# Shaping a two-helix minibinder against a Fusibacter sigma subunit

A tryptophan near the target's C-terminus is the most distinctive residue of this site, its broad ring marking one end of a long surface of hydrophobic patches and charged side chains. The target was an RNA polymerase sigma subunit from Fusibacter, possibly just one domain of it, and the binder was a 74-residue minibinder with two helices. All structures and all shifts in binding described here came from computation, not from experiment.

Target sequence: MGYDKKKGTTEAIITELSDAKSDQGARNAMIQRYMPFIVKCVSDFTGRYVSIGDSDELSVGLMAFNEAIDRYDIQKGLFLPYAKLVITSRLKTQMAKQNTDASPMEIQDLDHLQSDDILNKFQQENVLEDEIAVWKDELLKFRITFKDLLEKTPKHKDSRERTIKIAKQVSAHKPIVSVMFDKYRLPIQRIHVELKASVKVLEKNRMFITSVIIIFVKELGAIKRWIMRDGHK

Starting binder: MSREELKRLEERLREKFFAEAEEEFEEILEEAEESGDEDYEELEEILIELFDAAEEEVKAIGKFFKLMMGGDDD

This is the structural model for those sequences.
Amino acid sequence: MGYDKKKGTTEAIITELSDAKSDQGARNAMIQRYMPFIVKCVSDFTGRYVSIGDSDELSVGLMAFNEAIDRYDIQKGLFLPYAKLVITSRLKTQMAKQNTDASPMEIQDLDHLQSDDILNKFQQENVLEDEIAVWKDELLKFRITFKDLLEKTPKHKDSRERTIKIAKQVSAHKPIVSVMFDKYRLPIQRIHVELKASVKVLEKNRMFITSVIIIFVKELGAIKRWIMRDGHK
Amino acid sequence: MSREELKRLEERLREKFFAEAEEEFEEILEEAEESGDEDYEELEEILIELFDAAEEEVKAIGKFFKLMMGGDDD
């Protein structure tokens, strides 16, 4: 057995990487030599055999391997396991981009439309996405994930409406909001005493109430419009 | 919100959350390499878990909006 493949890169591959970083010919030669490895990584990701000439995924794998050459040094451990991690990560993000880029309509393709309403709707969808990112960041400060939120959202409409009303009342009460956002906890006893909300309701719906308070306090109007439609009259 | 609008939102959120998962993984990889304690099988598991968690978040947001708009069986 030569050098332990699990612990380090052989001396030959270190030299090959050094040459590839500084010389385009050596880089191309290295990519060609490791093409079977790149194809293997991409094929493992897609769950099917990938031929060299016909895959966007292979192109992503090639670009990722090239990036791995530039970023690798001996401090990062084994090169091929490292390169596999980079390839896999880029493939996952590329799949998400391909779904987004496959949208059949672009704003500049809205020729002959009589209304700015379609353009305004696209802009509103972008605002909603940005607001969801803000909402996610705030929820994490309270240790709430979206999975937690979905699980803890009241299933019955009347329960949801009652808890939304509580959240709205809390969001308008500046002293309570100040304490809540200082400690990132729902101050249940203070809300009970000052707003006369049931402790049992507050404890049962802690995560949902917190999530809605964030929507009001951070002025997430696009989210608020979607959750406060006809079902919350 | 139509089913089409929700699908587009989920796809955009997936792109954003997967990019964030990739950034988080890069930080974890750098910390492991600086400590000299690289376990690539463990790192691969972490990579998978981060992207799976991001996908679950996208799905949870979509289901949340569907629930809040009364879109189940109304």

Each variant was made from, and compared with, the best design up to that point, called the parent sequence. Edits always refer to binder residues.

## Helix 2 and the hydrophobic face

The first variant, A19→V + F51→M + I61→A, ranked about level with the parent sequence and was not kept. In helix 1, position 19 gave up a faint contact with the target's T93. In helix 2, methionine did not keep the phenylalanine's contact with target K92, while alanine at 61 held target F146 but lost I132. The binder settled differently, and new contacts around target F146 and K147 may have offset these losses.

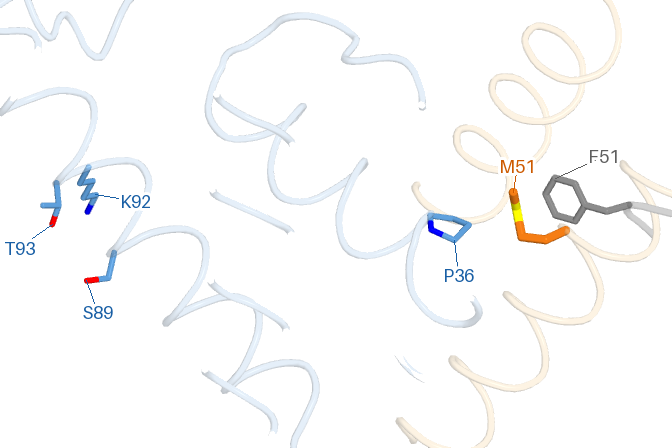
F51→M near target S89, K92 and T93, with the old side chain gray, the new one orange and target residues blue. These views use one predicted model apiece and draw its polar contacts as dashes; the text goes by what most predictions agree on, which may be fewer bonds.

E44→Q + M68→T, both in helix 2, ranked worse and was dropped. Removing the charge at 44 broke a salt bridge to the target's K84. M68 had reached target R160, F208 and I227, whereas the short, polar threonine made only a hydrogen bond to W226, and the binder moved. Either the lost charge pair or the lost hydrophobic reach could have been responsible.

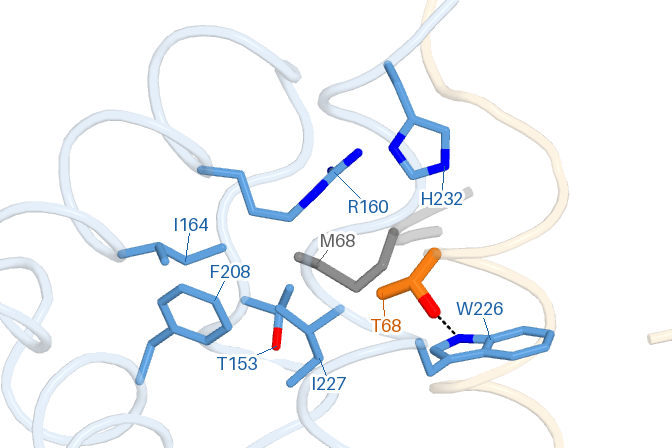
M68→T among target R160, F208, W226 and I227.

A60→S, in helix 2, brought a predicted gain and became the parent sequence. Alanine and serine both rested against the target's F146. Serine adds a hydroxyl with little extra bulk, but no new hydrogen bond appeared, so the contacts did not explain the gain.

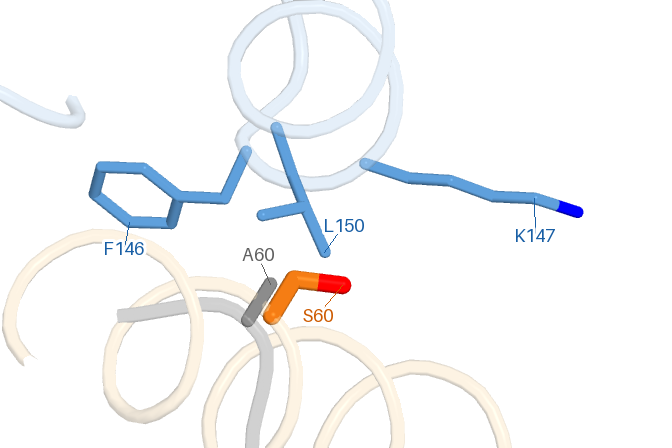
A60→S beside target F146, K147 and L150.

Next door, I61→L left the ranking essentially unchanged and was not adopted. Like the earlier alanine, leucine kept the target's F146 and let go of I132. Binder E57 and F64 gained contacts, while binder E20 lost its salt bridge to target K136. The particular shape of isoleucine seemed dispensable here.

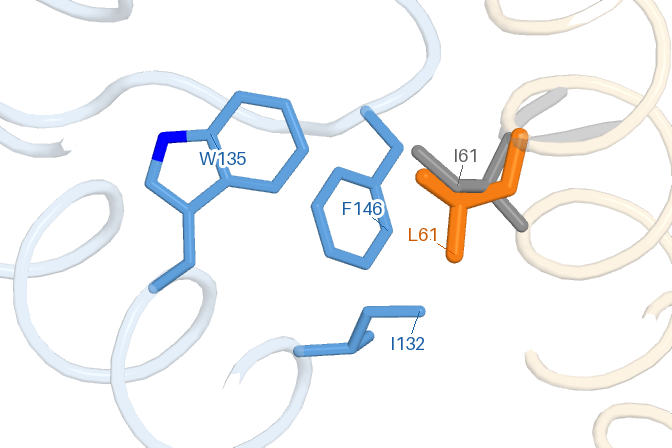
I61→L with target I132, W135 and F146.

## The turn between the helices

A19→G + E33→Y + Y40→V ranked far lower and was discarded. Y40, early in helix 2, had lain against the target's G77, L78, P81, Y82 and L85 and hydrogen-bonded to the L78 backbone. Valine kept none of this. Tyrosine at 33, late in helix 1, lost the glutamate's contacts with target K76 and Y82, and the binder shifted. Losing the ring at 40 was a plausible cause, although glycine at 19, away from the target, could also have destabilized helix 1.

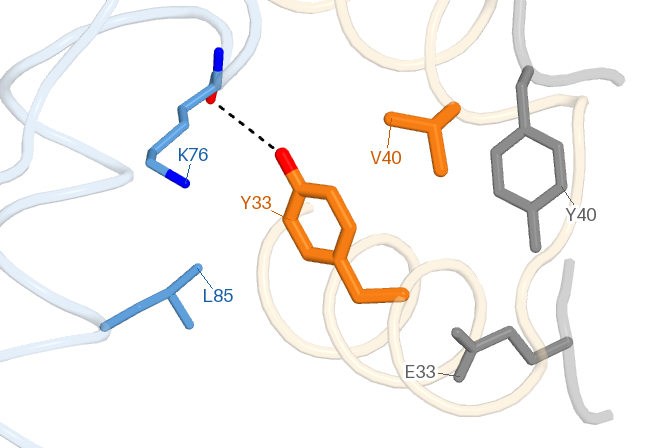
Y40→V and E33→Y near target K76 and L85, with the old binder laid onto the new pose.

For F25→Y + Y40→D + S60→A, the result was a predicted loss, and the parent sequence stayed. Position 25 in helix 1 left the target's L85 and only grazed L78. Aspartate at 40 retained just L78, and a small charged group is a poor match for that largely nonpolar patch. Alanine at 60 still met target F146 but undid the earlier favorable edit, so the loss in this repositioned complex could not be assigned to Y40 alone.

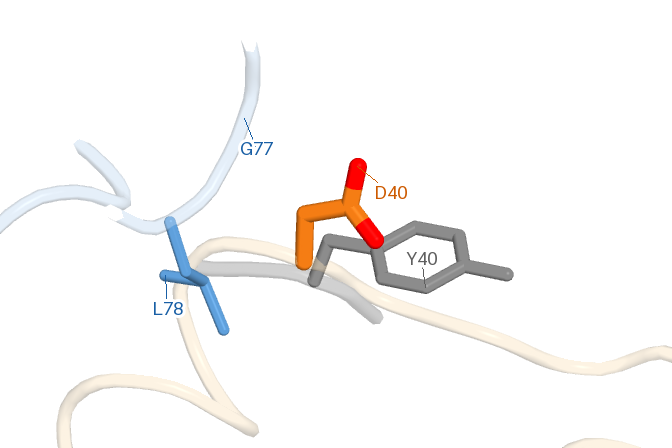
Y40→D near target G77 and L78, with the old binder overlaid on the new pose.

## The termini and the acidic stretch

M1→P made no real difference to the ranking and was left behind. At the binder's N-terminus, ahead of helix 1, proline leaned on the target's W226 as methionine had. Either nonpolar side chain could apparently serve against that ring.

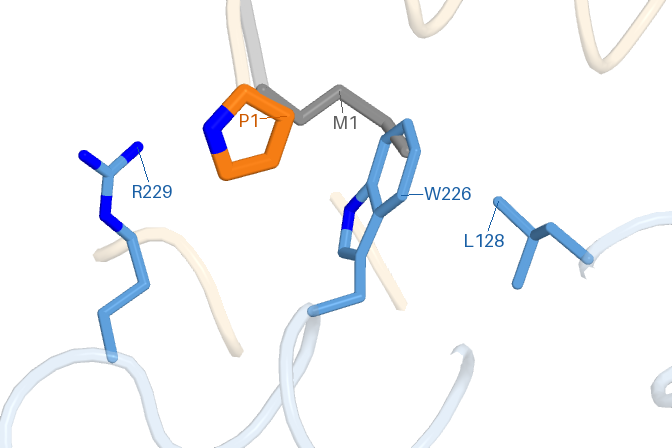
M1→P with target L128, W226 and R229.

K16→R + M69→Q ranked higher, and both edits were carried forward. In helix 1, lysine had simply touched the target's E129, whereas arginine formed salt bridges with E129 and D130 and also reached A133. Its broad guanidinium group is well suited to spanning neighboring carboxylates. At the end of helix 2, glutamine traded the methionine's contact with target W226 for a light brush against W226 and R229. The new salt bridges offered the likelier explanation, but the binder also moved and neither edit was tried alone.

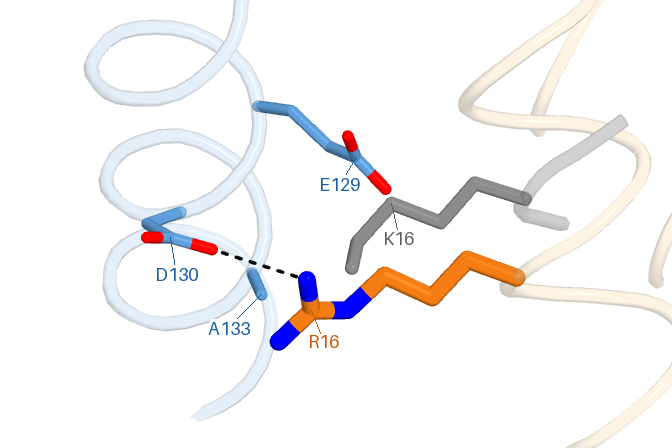
K16→R facing target E129, D130 and A133.

A predicted loss followed L9→Q in helix 1, so leucine stayed. It had sat against the target's L128 and I132. Glutamine kept L128 but exchanged I132 for E125, and as the binder shifted, its R12 and R16 lost contacts with target E129 and A133, respectively. This single edit suggested that a polar amide is a poor fit for the hydrophobic spot beside the acidic residues.

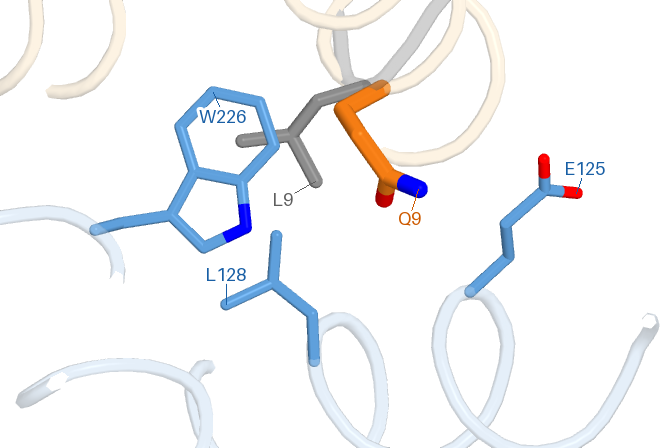
L9→Q near target E125, L128 and W226, with the old binder superposed on the new pose.

## The two ends of helix 1

E33→R ranked much like the parent sequence and was not retained. The glutamate by then only skimmed the target's L78, while the longer arginine lay against K76 and hydrogen-bonded to its backbone. Binder F25, L29 and L47 lost contacts with target P81 or L78 in the altered pose, perhaps cancelling any benefit.

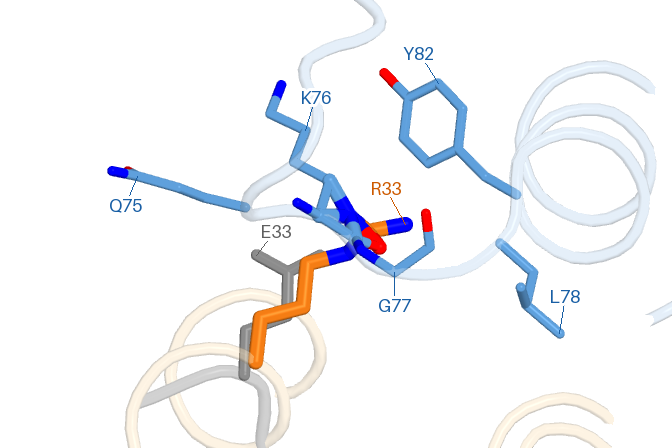
E33→R by target K76, G77, L78 and Y82, with the old binder laid onto the new pose.

With M1→I the ranking again held steady, and methionine remained. Isoleucine preserved the contact with the target's W226, as proline had. A shift of the binder added contacts with target W226 and K147 and removed others at P81 and L78, with no net predicted advantage.

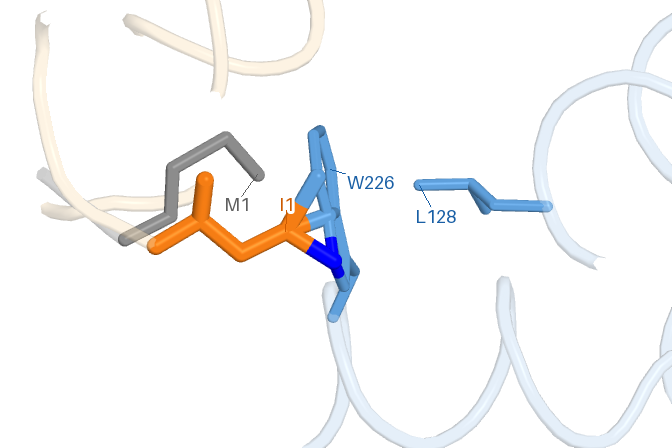
M1→I beside target L128 and W226, with the old binder overlaid on the new pose.

## The target's loop and the helix that follows it

E33→Q + E38→F + L47→Q ranked better and became the parent sequence. Glutamine at 33 replaced a marginal contact with hydrogen bonds to the backbone of the target's R71 and D73. In the binder's connecting loop, E38 had made no lasting contact, but phenylalanine settled against target K76, G77 and Y82, a surface suited to a flat ring. In helix 2, position 47 moved from target P81 and K84 to T88, hydrogen-bonding to S89 and the L85 backbone. The binder repositioned, and any of these edits could have contributed.

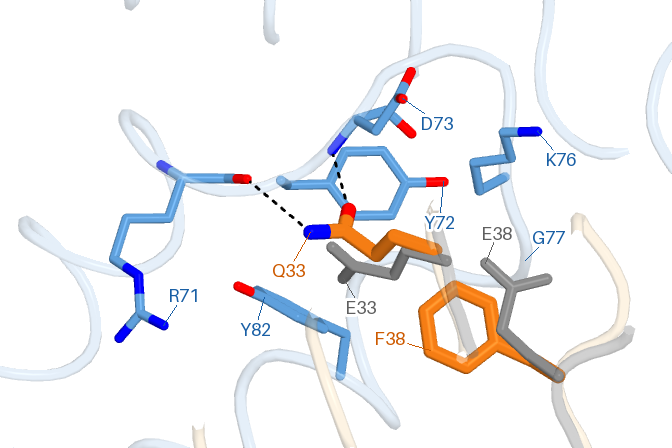
E33→Q and E38→F with target R71, D73, K76 and Y82, the old binder superposed on the new pose.

M1→W + E26→F + F51→R ranked lower and was set aside. The N-terminal tryptophan added the target's E125 and L128 to its W226 contact. In helix 1, E26 had formed salt bridges with target R71 and R90, and phenylalanine touched both, along with V86, without offering a countercharge. Arginine at 51 still met target K92 but brought positive charge toward a lysine. Poorer charge matching was a reasonable reading, though no edit was isolated.

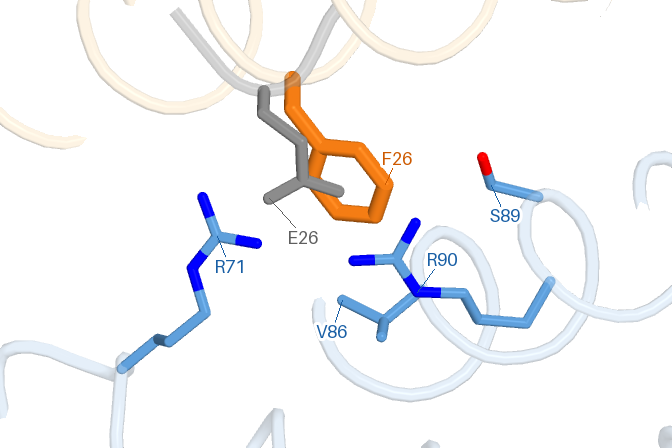
E26→F among target R71, V86 and R90.

Q33→I produced neither a predicted gain nor a loss, and glutamine was kept. Isoleucine gave up the hydrogen bonds to the target's backbone and lay against K76 and Y82, while binder F38 lost touch with Y82. Those hydrogen bonds thus looked replaceable, hinting that the earlier gain owed more to F38 or Q47.

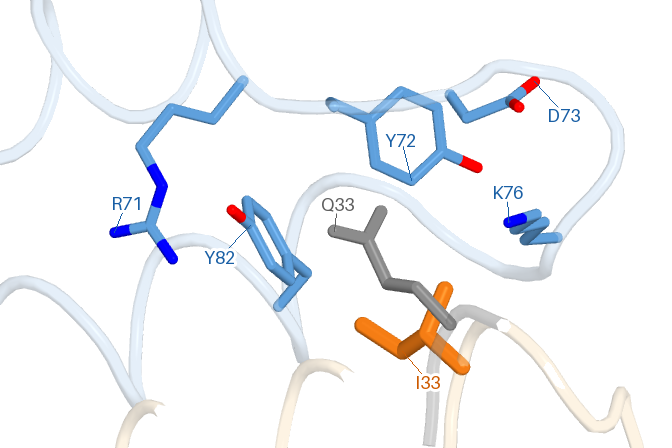
Q33→I near target R71, D73, K76 and Y82.

## The N-terminus, helix 2 and the middle of the site

M1→F + F51→L + L67→E gave a large predicted loss and went no further. Phenylalanine at 1 touched the target's L128 as well as W226. Leucine at 51 lost target K92, and glutamate at 67, late in helix 2, left T153 for slight contacts with L150 and R160. The binder shifted, pulling its F18 off target K92 and A96 and placing its R8 near the like-charged K121. Since losing the contact at 51 had been tolerated with methionine, the new charge at 67 was a suspect, but the bulky ring at 1 could not be excluded.

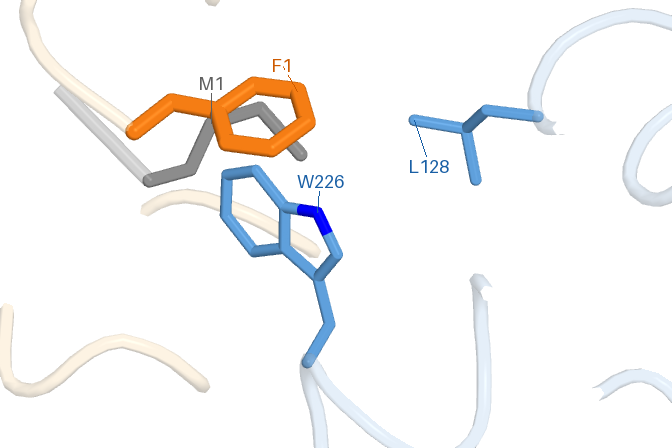
M1→F beside target L128 and W226, with the old binder laid onto the new pose.

F18→Y, in helix 1, ranked on a par with the parent sequence and was not taken up. Tyrosine kept the ring against the target's K92 and A96 and added M95. The hydroxyl seemed to be accommodated without finding a hydrogen-bond partner on the target.

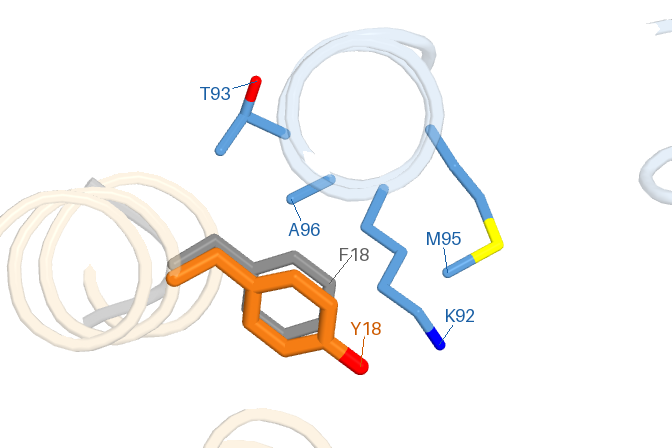
F18→Y with target K92, M95 and A96.

## What this target wants from a binder

The best design came from the E33→Q + E38→F + L47→Q variant and also carried A60→S, K16→R and M69→Q. It ranked far higher than the starting binder, with a confidently predicted interface.

Final binder: MSREELKRLEERLRERFFAEAEEEFEEILEEAQESGDFDYEELEEIQIELFDAAEEEVKSIGKFFKLMQGGDDD

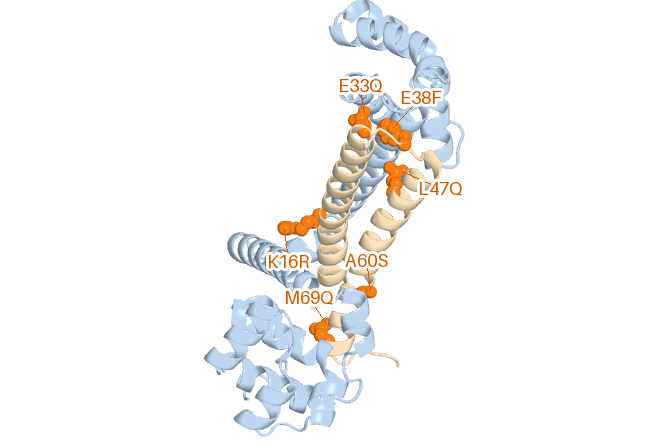
The final complex, with the target pale blue, the binder pale orange and the side chains that differ from the start as orange spheres.

The predictions favored hydrophobic side chains at both ends of the interface. At one end, binder L9 met target L128 and I132, while F64, F65, L67 and M68 covered the surface around W135, T153, F208, W226 and I227. At the other, binder F25, F38 and Y40 lay over the stretch from target K76 to L85. Of these, only L9 was tested alone, and F64 and F65 were never edited.

Between those patches, the models favored matched charges and polar groups: binder R16 against target E129 and D130, E26 against R71 and R90, and Q47 near S89. Serine was preferred to alanine at binder position 60 for reasons that remained unclear. Positions 1, 18, 33 and 61 tolerated some substitutions without a predicted benefit.

The clearest thing to avoid was a polar residue such as glutamine at binder position 9. With less certainty, because the edits came in groups, the predictions also argued against shrinking Y40 or M68, removing the acid at 26, putting a charge at 67 and placing a large aromatic residue at 1.